Designing a nanobody against a PEBP-like protein from Clonostachys

How can a nanobody cover a surface where oily and aromatic side chains lie among charged and polar ones? This site on the Clonostachys PEBP-like protein is mostly loops, with some strand and helix, and covering its nonpolar parts risks burying polar groups without partners. All structures and binding effects here are computed, not measured.

Target: MSQTPPGYKYSTDQALTVTVANAAVAPGSYVPIQTLSEPVASPGLDFSNISSTSAHVVVMLDLDPPLADEDRKYAPLLHWLTAIPSGVSSLAANDTTTEAIAPYVPPQPPAGSAPHRYVTLLLKDTRDKFSAPAGFEGPYEDLFARVNFDLDGFIKAGGFEIEAAHWFTTKPAE

Starting nanobody: QVQLVETGGGLVQPGGSLRLSCTASGFSIIDYVMTWYRQAPGKQRELVAVIFGYFGYINYTDSVRGRFTISRDNTKNMVYLQMNSLKPEDTAVYYCNVLFDDSWGQGTQVTVSS

A model of the two together, with the target as the first chain:
């Protein structure tokens, strides 16, 4: 079963375990916005079921900003980009042992929007040490580095391979 | 009907101040990246300031940084541009828009002249 949203360009059968508020989130499930924002914490990740000793890159994207089916003009929006060293197969929630290339920003789909799909990709990095591909150095404090994030270009320029994925939906508080 | 209406332009002496307003109807500004652009005679339209509440992001083109302030009032669905220490090179028609939208209103004329 694919671990990415139906119709998404990228697919894999390999599950990434994502933990929010100390509970694993079922792939494709709805997560209440309050769980994701009170308090704000990057998700916990577990990929110890993958028999790879490679370094990894985590990319989290909102596929639906600002208003899902009505208007996706800012999609995909980069929410999180972090490198994970070789030999590491999990991150605790709100991890402080890695330095994010794009710091985690929690989902905040706007009022009135249909649910947004949030995908997290685990990318295999075959190099010994992460170095941002040309054109992807940030700074990710700059909105223009996050809006319409060129995932295809990022994967190609870095020579990354999709190894596992997870997705969930959330929507605004009413 | 989606609309953005710019007001507040005028004639002002160098060193003076103006506050531009942008009234949005037909959509909520909180959902979008809101911008101010300006176009001087014979020049291309250029980005002046941008505001996006999602990341708390505000930025300015270098020539106005420290002199202009973008802000918004989500309850009134309005975006503002406070322009201080105005210079003759700030003379332009100023436009409010949604980032990546290519529909433009009439704008509001700002003229800085002694």
């Amino acid at each position: 079963m694919s671990q990415t949203p139906p119709g998404y360009k990228y697919s894999t059968d390999q599950a990434l375990t994502v933990t929010v508020a100390n509970a694993a989130v079922a792939p494709g499930s709805y997560v209440p916005i309050q769980t994701l924002s009170e308090p704000v914490a990057s998700p916990g990740l577990d990929f110890s079921n993958i028999s790879s000793t490679s370094a990894h890159v985590v990319v989290m994207l909102d596929l639906d900003p600002p208003l899902a089916d009505e208007d996706r003009k800012y999609a995909p929006l980069l929410h999180w980009l972090t490198a994970i060293p070789s030999g590491v197969s999990s991150l605790a929630a709100n991890d402080t042992t890695t330095e994010a290339i794009a710091p985690y920003v929690p989902p905040q789909p706007p009022a009135g929007s249909a649910p947004h799909r949030y995908v997290t990709l685990l990318l295999k990095d075959t190099r010994d040490k992460f170095s941002a591909p040309a054109g992807f150095e940030g700074p990710y404090e700059d909105l223009f580095a996050r809006v319409n994030f060129d995932l295809d270009g990022f994967i190609k320029a870095g020579g990354f391979e999709i190894e596992a994925a997870h997705w969930f939906t959330t929507k605004p508080a009413e | 009907q989606v609309q953005l209406v710019e007001t507040g332009g005028g004639l002002v002496q160098p060193g003076g101040s103006l506050r531009l307003s942008c009234t949005a109807s037909g959509f909520s500004i909180i959902d979008y990246v809101m911008t101010w652009y300006r176009q001087a005679p014979g020049k291309q339209r250029e980005l002046v300031a941008v505001i996006f509440g999602y990341f708390g992001y505000i930025n300015y083109t270098d020539s106005v940084r420290g002199r202009f302030t973008i802000s918004r009032d989500n309850t009134k669905n309005m975006v503002y541009l406070q322009m201080n220490s105005l210079k003759p090179e700030d003379t332009a028609v100023y436009y409010c828009n949604v980032l990546f939208d290519d529909s433009w209103g009439q704008g509001t004329q700002v003229t800085v002249s002694s």

Numbering runs sequentially along each chain, without an antibody scheme. The binder starts with CDR1 against the target loop around Y74, CDR2 reaching from L77 and H79 to L143, and CDR3 beside Y74, F144 and V147. Each variant is made from and compared with the template, the best design so far. Replacements are always in the binder.

What does F52Y do in CDR2? Result: The predicted effect is strongly negative. F52 rests against L143 in a target helix, whereas the variant has no reliable docked arrangement. The added hydroxyl may be hard to accommodate at this nonpolar contact.

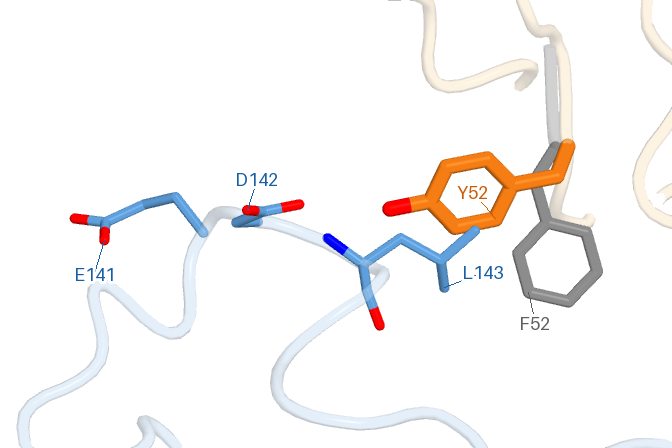
F52Y near target E141, D142 and L143, overlaid on the earlier pose, with the old side chain gray, the new one orange and target residues blue. Only one of the repeated predictions is pictured each time, with dashes for its possible hydrogen bonds; only those that persist from model to model count as bonds in the text.

How does V33L fare in CDR1? Result: Predicted binding is much weaker. Like valine, leucine touches target Y74 and L143 and makes a backbone hydrogen bond to Y74, so the contacts do not explain the loss. Leucine branches farther from the backbone, and that shape may fit poorly.

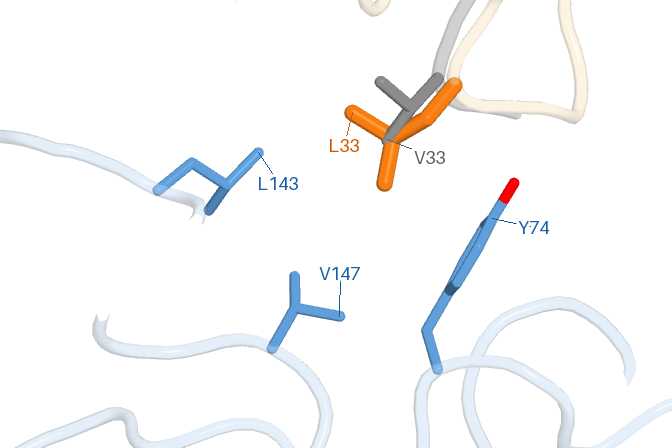
V33L with target Y74, L143 and V147.

What follows from F55W in CDR2? Result: Predicted binding is essentially unchanged. The larger ring keeps target L77, V105 and L143 and also reaches H79 and R146, while binder Y57 loses its hydrogen bond to target D142. These changes may offset each other, and the template keeps F55.

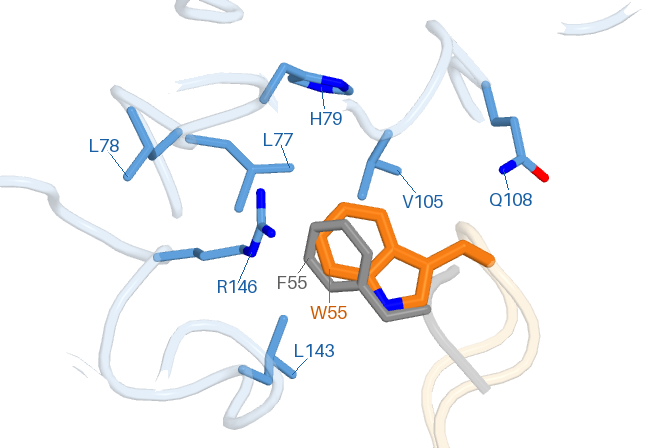
F55W with target L77, H79, V105, L143 and R146.

What happens with D31L/Y57R, in CDR1 and CDR2? Result: The pair is computed to be highly unfavorable. In the template, D31 lies against target L67 and P110, and Y57 touches L143 and hydrogen-bonds to D142. Leucine might seem suited to the first patch and arginine to the nearby acid, yet no dependable pose emerges. Either replacement could be responsible.

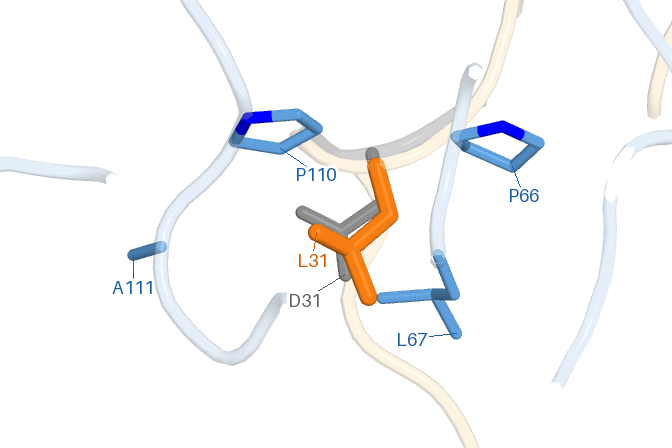
D31L with target P66, L67, P110 and A111.

How does F100R in CDR3 affect binding? Result: The predicted effect is positive. Phenylalanine contacts target Y74 and V147; arginine keeps Y74, gives up V147 and hydrogen-bonds to N148. Its long stem and polar tip probably suit this border between aromatic and polar surface, even though binder Y57 loses its bond to D142. This variant becomes the template.

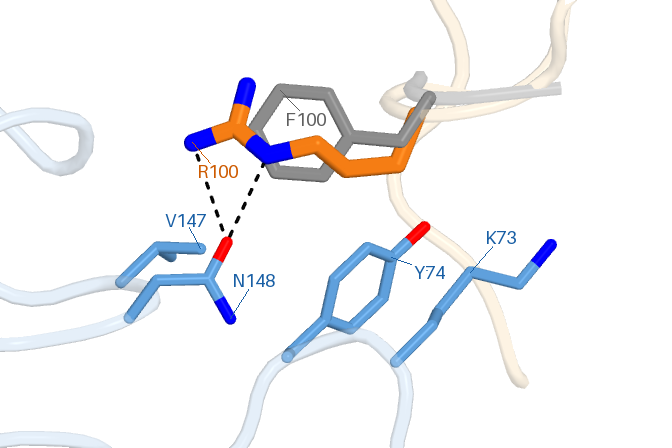
F100R with target K73, Y74, V147 and N148.

What comes of D31Y/V98P, in CDR1 and CDR3? Result: Predicted binding is far weaker. D31 touches target L67 and P110 and V98 only grazes K73 and Y74, but neither new residue holds a stable contact. The binder shifts, and its Y54 leaves target H79. Tyrosine's bulk or proline's backbone constraint could be the cause.

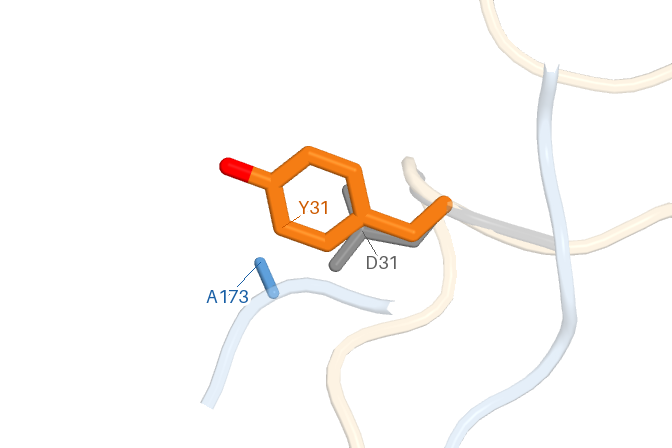
D31Y with target A173, with the old binder overlaid on the new pose.

What does Y54N do in CDR2? Result: The replacement is computed to be unfavorable. The tyrosine lies against target L77, H79 and Q108, hydrogen-bonding to H79 and the Q108 backbone. Asparagine merely brushes the loop from Q108 to A111. It can form hydrogen bonds too, but seems to lack the necessary reach and surface.

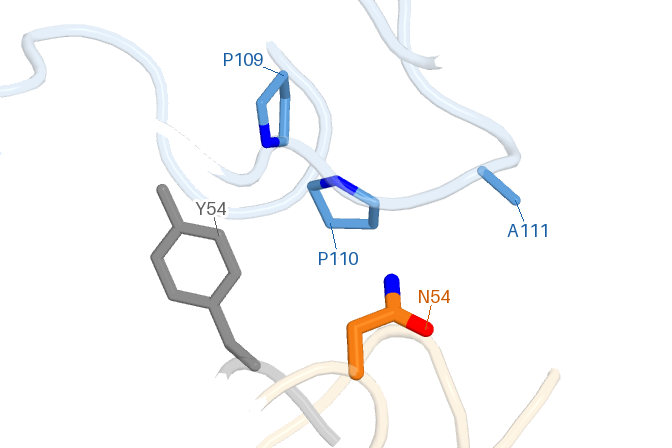
Y54N with target P109, P110 and A111, with the old binder overlaid on the new pose.

How does V33Y fare in CDR1? Result: The predicted effect is strongly negative. Valine sits against target Y74 and L143, with its backbone bonded to Y74; with tyrosine, the binder finds no convincing placement. A large ring probably crowds this spot.

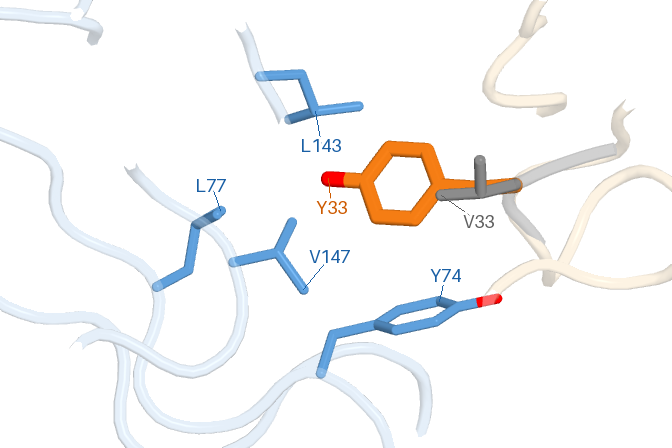
V33Y with target Y74, L77, L143 and V147.

What follows from D31E/V98I, in CDR1 and CDR3? Result: Predicted binding is weaker. Each side chain grows by one carbon and keeps its neighbors: target L67 and P110 for position 31, and a glancing touch of K73 and Y74 for position 98. Binder Y54 even gains a hydrogen bond to target D62, and F55 gains contact with L77 and R146. The contacts leave the decline unexplained.

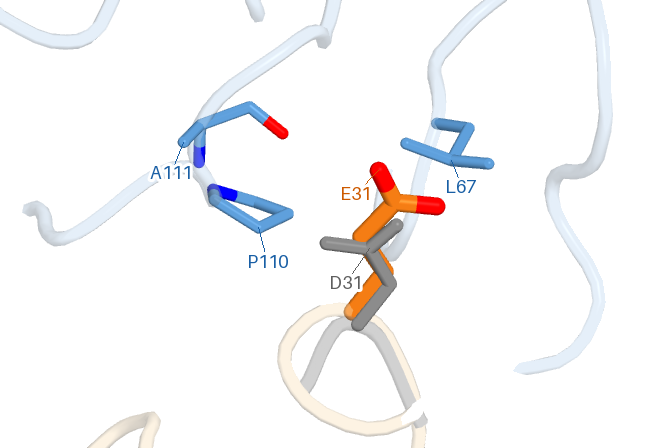
D31E with target L67, P110 and A111.

What happens with Y32E/F55G, in CDR1 and CDR2? Result: The combination is computed to be very unfavorable. In the template, Y32 nestles among target P66, L67, K73 and Y74 and hydrogen-bonds to D71, while F55 touches V105 and bonds to Q108 through its backbone. The variant has no reliable pose. Losing both rings and placing an acid near D71 are plausible causes that cannot be separated here.

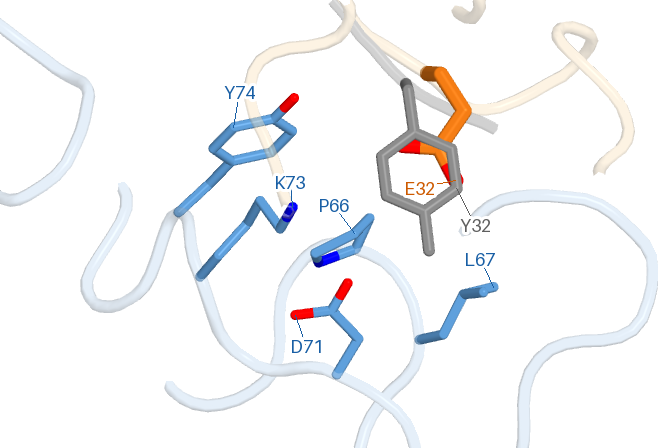
Y32E with target P66, L67, D71, K73 and Y74, overlaid on the earlier pose.

How does V33I/F55W, in CDR1 and CDR2, affect binding? Result: Predicted binding is stronger. Isoleucine preserves valine's contacts with target Y74 and L143, including the backbone bond. Tryptophan lacks the backbone bond of F55 to Q108 but spreads beyond V105 to L77, H79, Q108, L143 and R146. Binder Y54 moves from H79 to P110, which D31 no longer touches.

Isoleucine, like valine, branches next to the backbone, which may explain why it is accommodated where leucine and tyrosine are not. Since F55W alone is neutral on the earlier template and V33I is untested alone, the credit belongs to the pair. Both join R100 in the template.

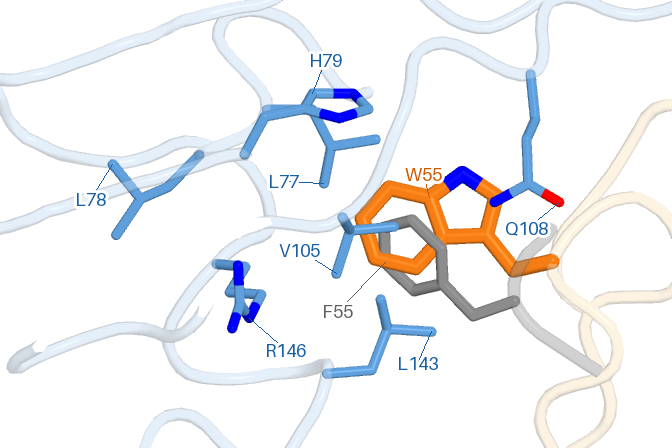
F55W with target L77, H79, V105, Q108, L143 and R146.

What comes of L99R in CDR3? Result: The predicted effect is negative. Arginine keeps leucine's contacts with target Y74 and F144 and the backbone bond to Y74. However, neighboring R100 loses its packing on Y74 and its bond to N148, while gaining a backbone bond to K73. A charge between aromatic rings, beside another arginine, may unsettle the loop.

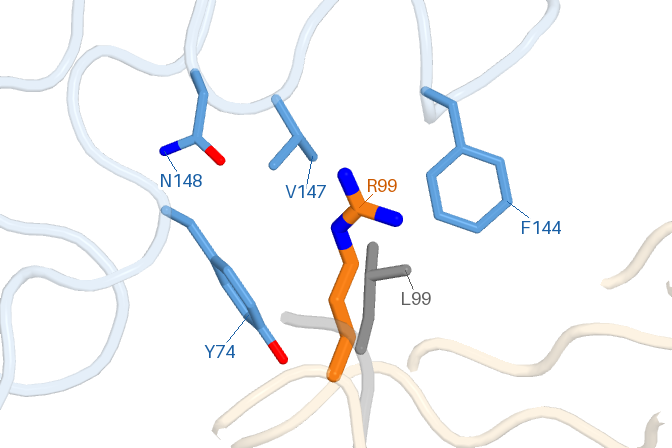
L99R with target Y74, F144, V147 and N148.

What does Y54F/Y57R do in CDR2? Result: Predicted binding is much weaker. In this template, Y54 and Y57 hydrogen-bond to the target backbone at A111 and L143, respectively. F54 stays on P110 and adds Y74, and R57 still touches L143, but both bonds vanish and binder I33 loses L143. The missing bonds may matter, though neither replacement is isolated.

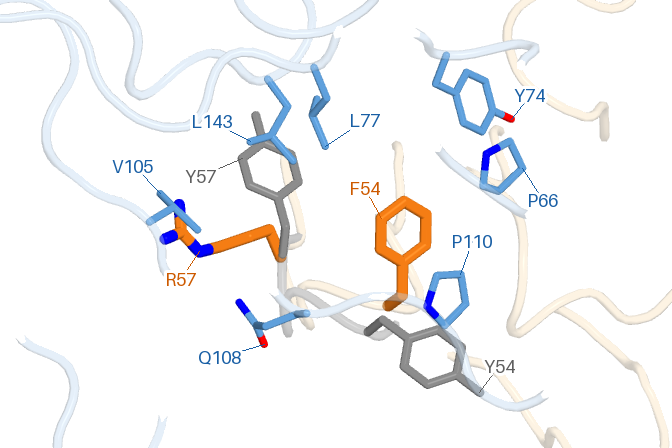
Y54F/Y57R with target Y74, P110, L143 and nearby residues.

How does Y32W/Y54W fare, in CDR1 and CDR2? Result: This pair is computed to be strongly unfavorable. W32 keeps tyrosine's neighbors but not its hydrogen bond to target D71. W54 adds P66, Y74 and Q108 to its P110 contact and trades the bond to the A111 backbone for one to the Q108 backbone. Despite some gains elsewhere, binder I33 loses L143, W55 loses R146, and Y57 loses its bond to L143. The bulkier rings may displace their neighbors.

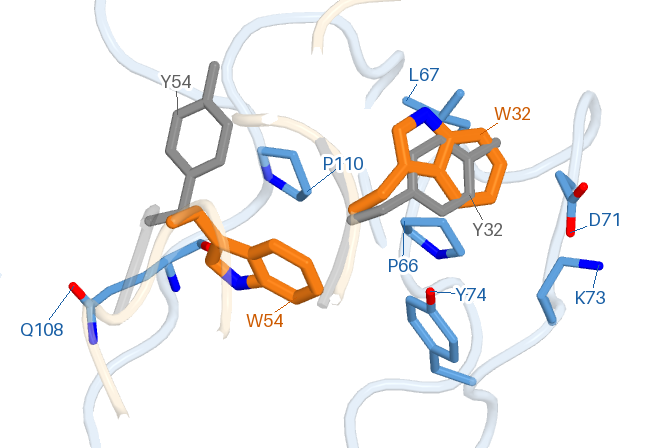
Y32W/Y54W with target P66, D71, Y74, Q108 and P110.

What follows from Y32W/R100F, in CDR1 and CDR3? Result: The predicted effect is strongly negative. W32 again occupies the same target loop without bonding to D71. F100 touches K73, Y74 and V147 but cannot make arginine's bond to N148. Undoing F100R probably accounts for part of the loss, and W32 may add to it.

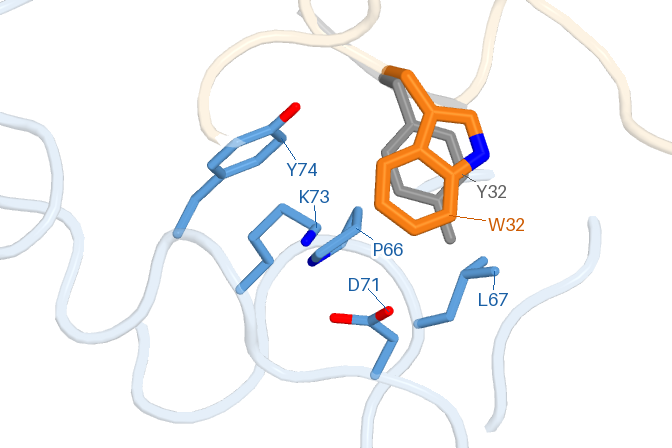
Y32W with target P66, L67, D71, K73 and Y74.

The best design overall carries V33I/F55W/F100R. Its interface is modelled with confidence, and its predicted binding is much stronger than that of the starting nanobody.

Final nanobody: QVQLVETGGGLVQPGGSLRLSCTASGFSIIDYIMTWYRQAPGKQRELVAVIFGYWGYINYTDSVRGRFTISRDNTKNMVYLQMNSLKPEDTAVYYCNVLRDDSWGQGTQVTVSS

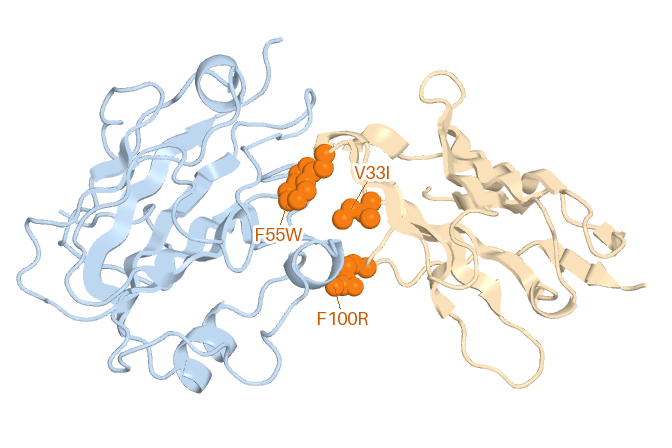
The whole final complex, with the target pale blue, the binder pale orange and side chains that differ from the start as orange spheres.

What does this target want from a binder? The predictions favor a close fit around target Y74 and L143, supported by well-placed hydrogen bonds. Binder positions 33 and 99 both bond to Y74 through their backbones and prefer aliphatic side chains: isoleucine or valine at 33, leucine at 99. Binder F52 and L47 supply nonpolar cover for target L143 and F144. Tryptophan at 55, together with I33, suits the broad patch from L77 to R146. The favored designs keep tyrosines at 32, 54 and 57, combining ring packing with bonds to D71 and the target backbone, and place arginine at 100, within reach of N148.

The predictions argue against leucine or tyrosine at 33, a hydroxyl at 52, asparagine at 54 and arginine at 99. Replacements of D31, Y32, Y57 and V98 also fare poorly, but only in pairs, so their individual effects remain uncertain. Extra bulk or extra contacts alone do not ensure stronger predicted binding.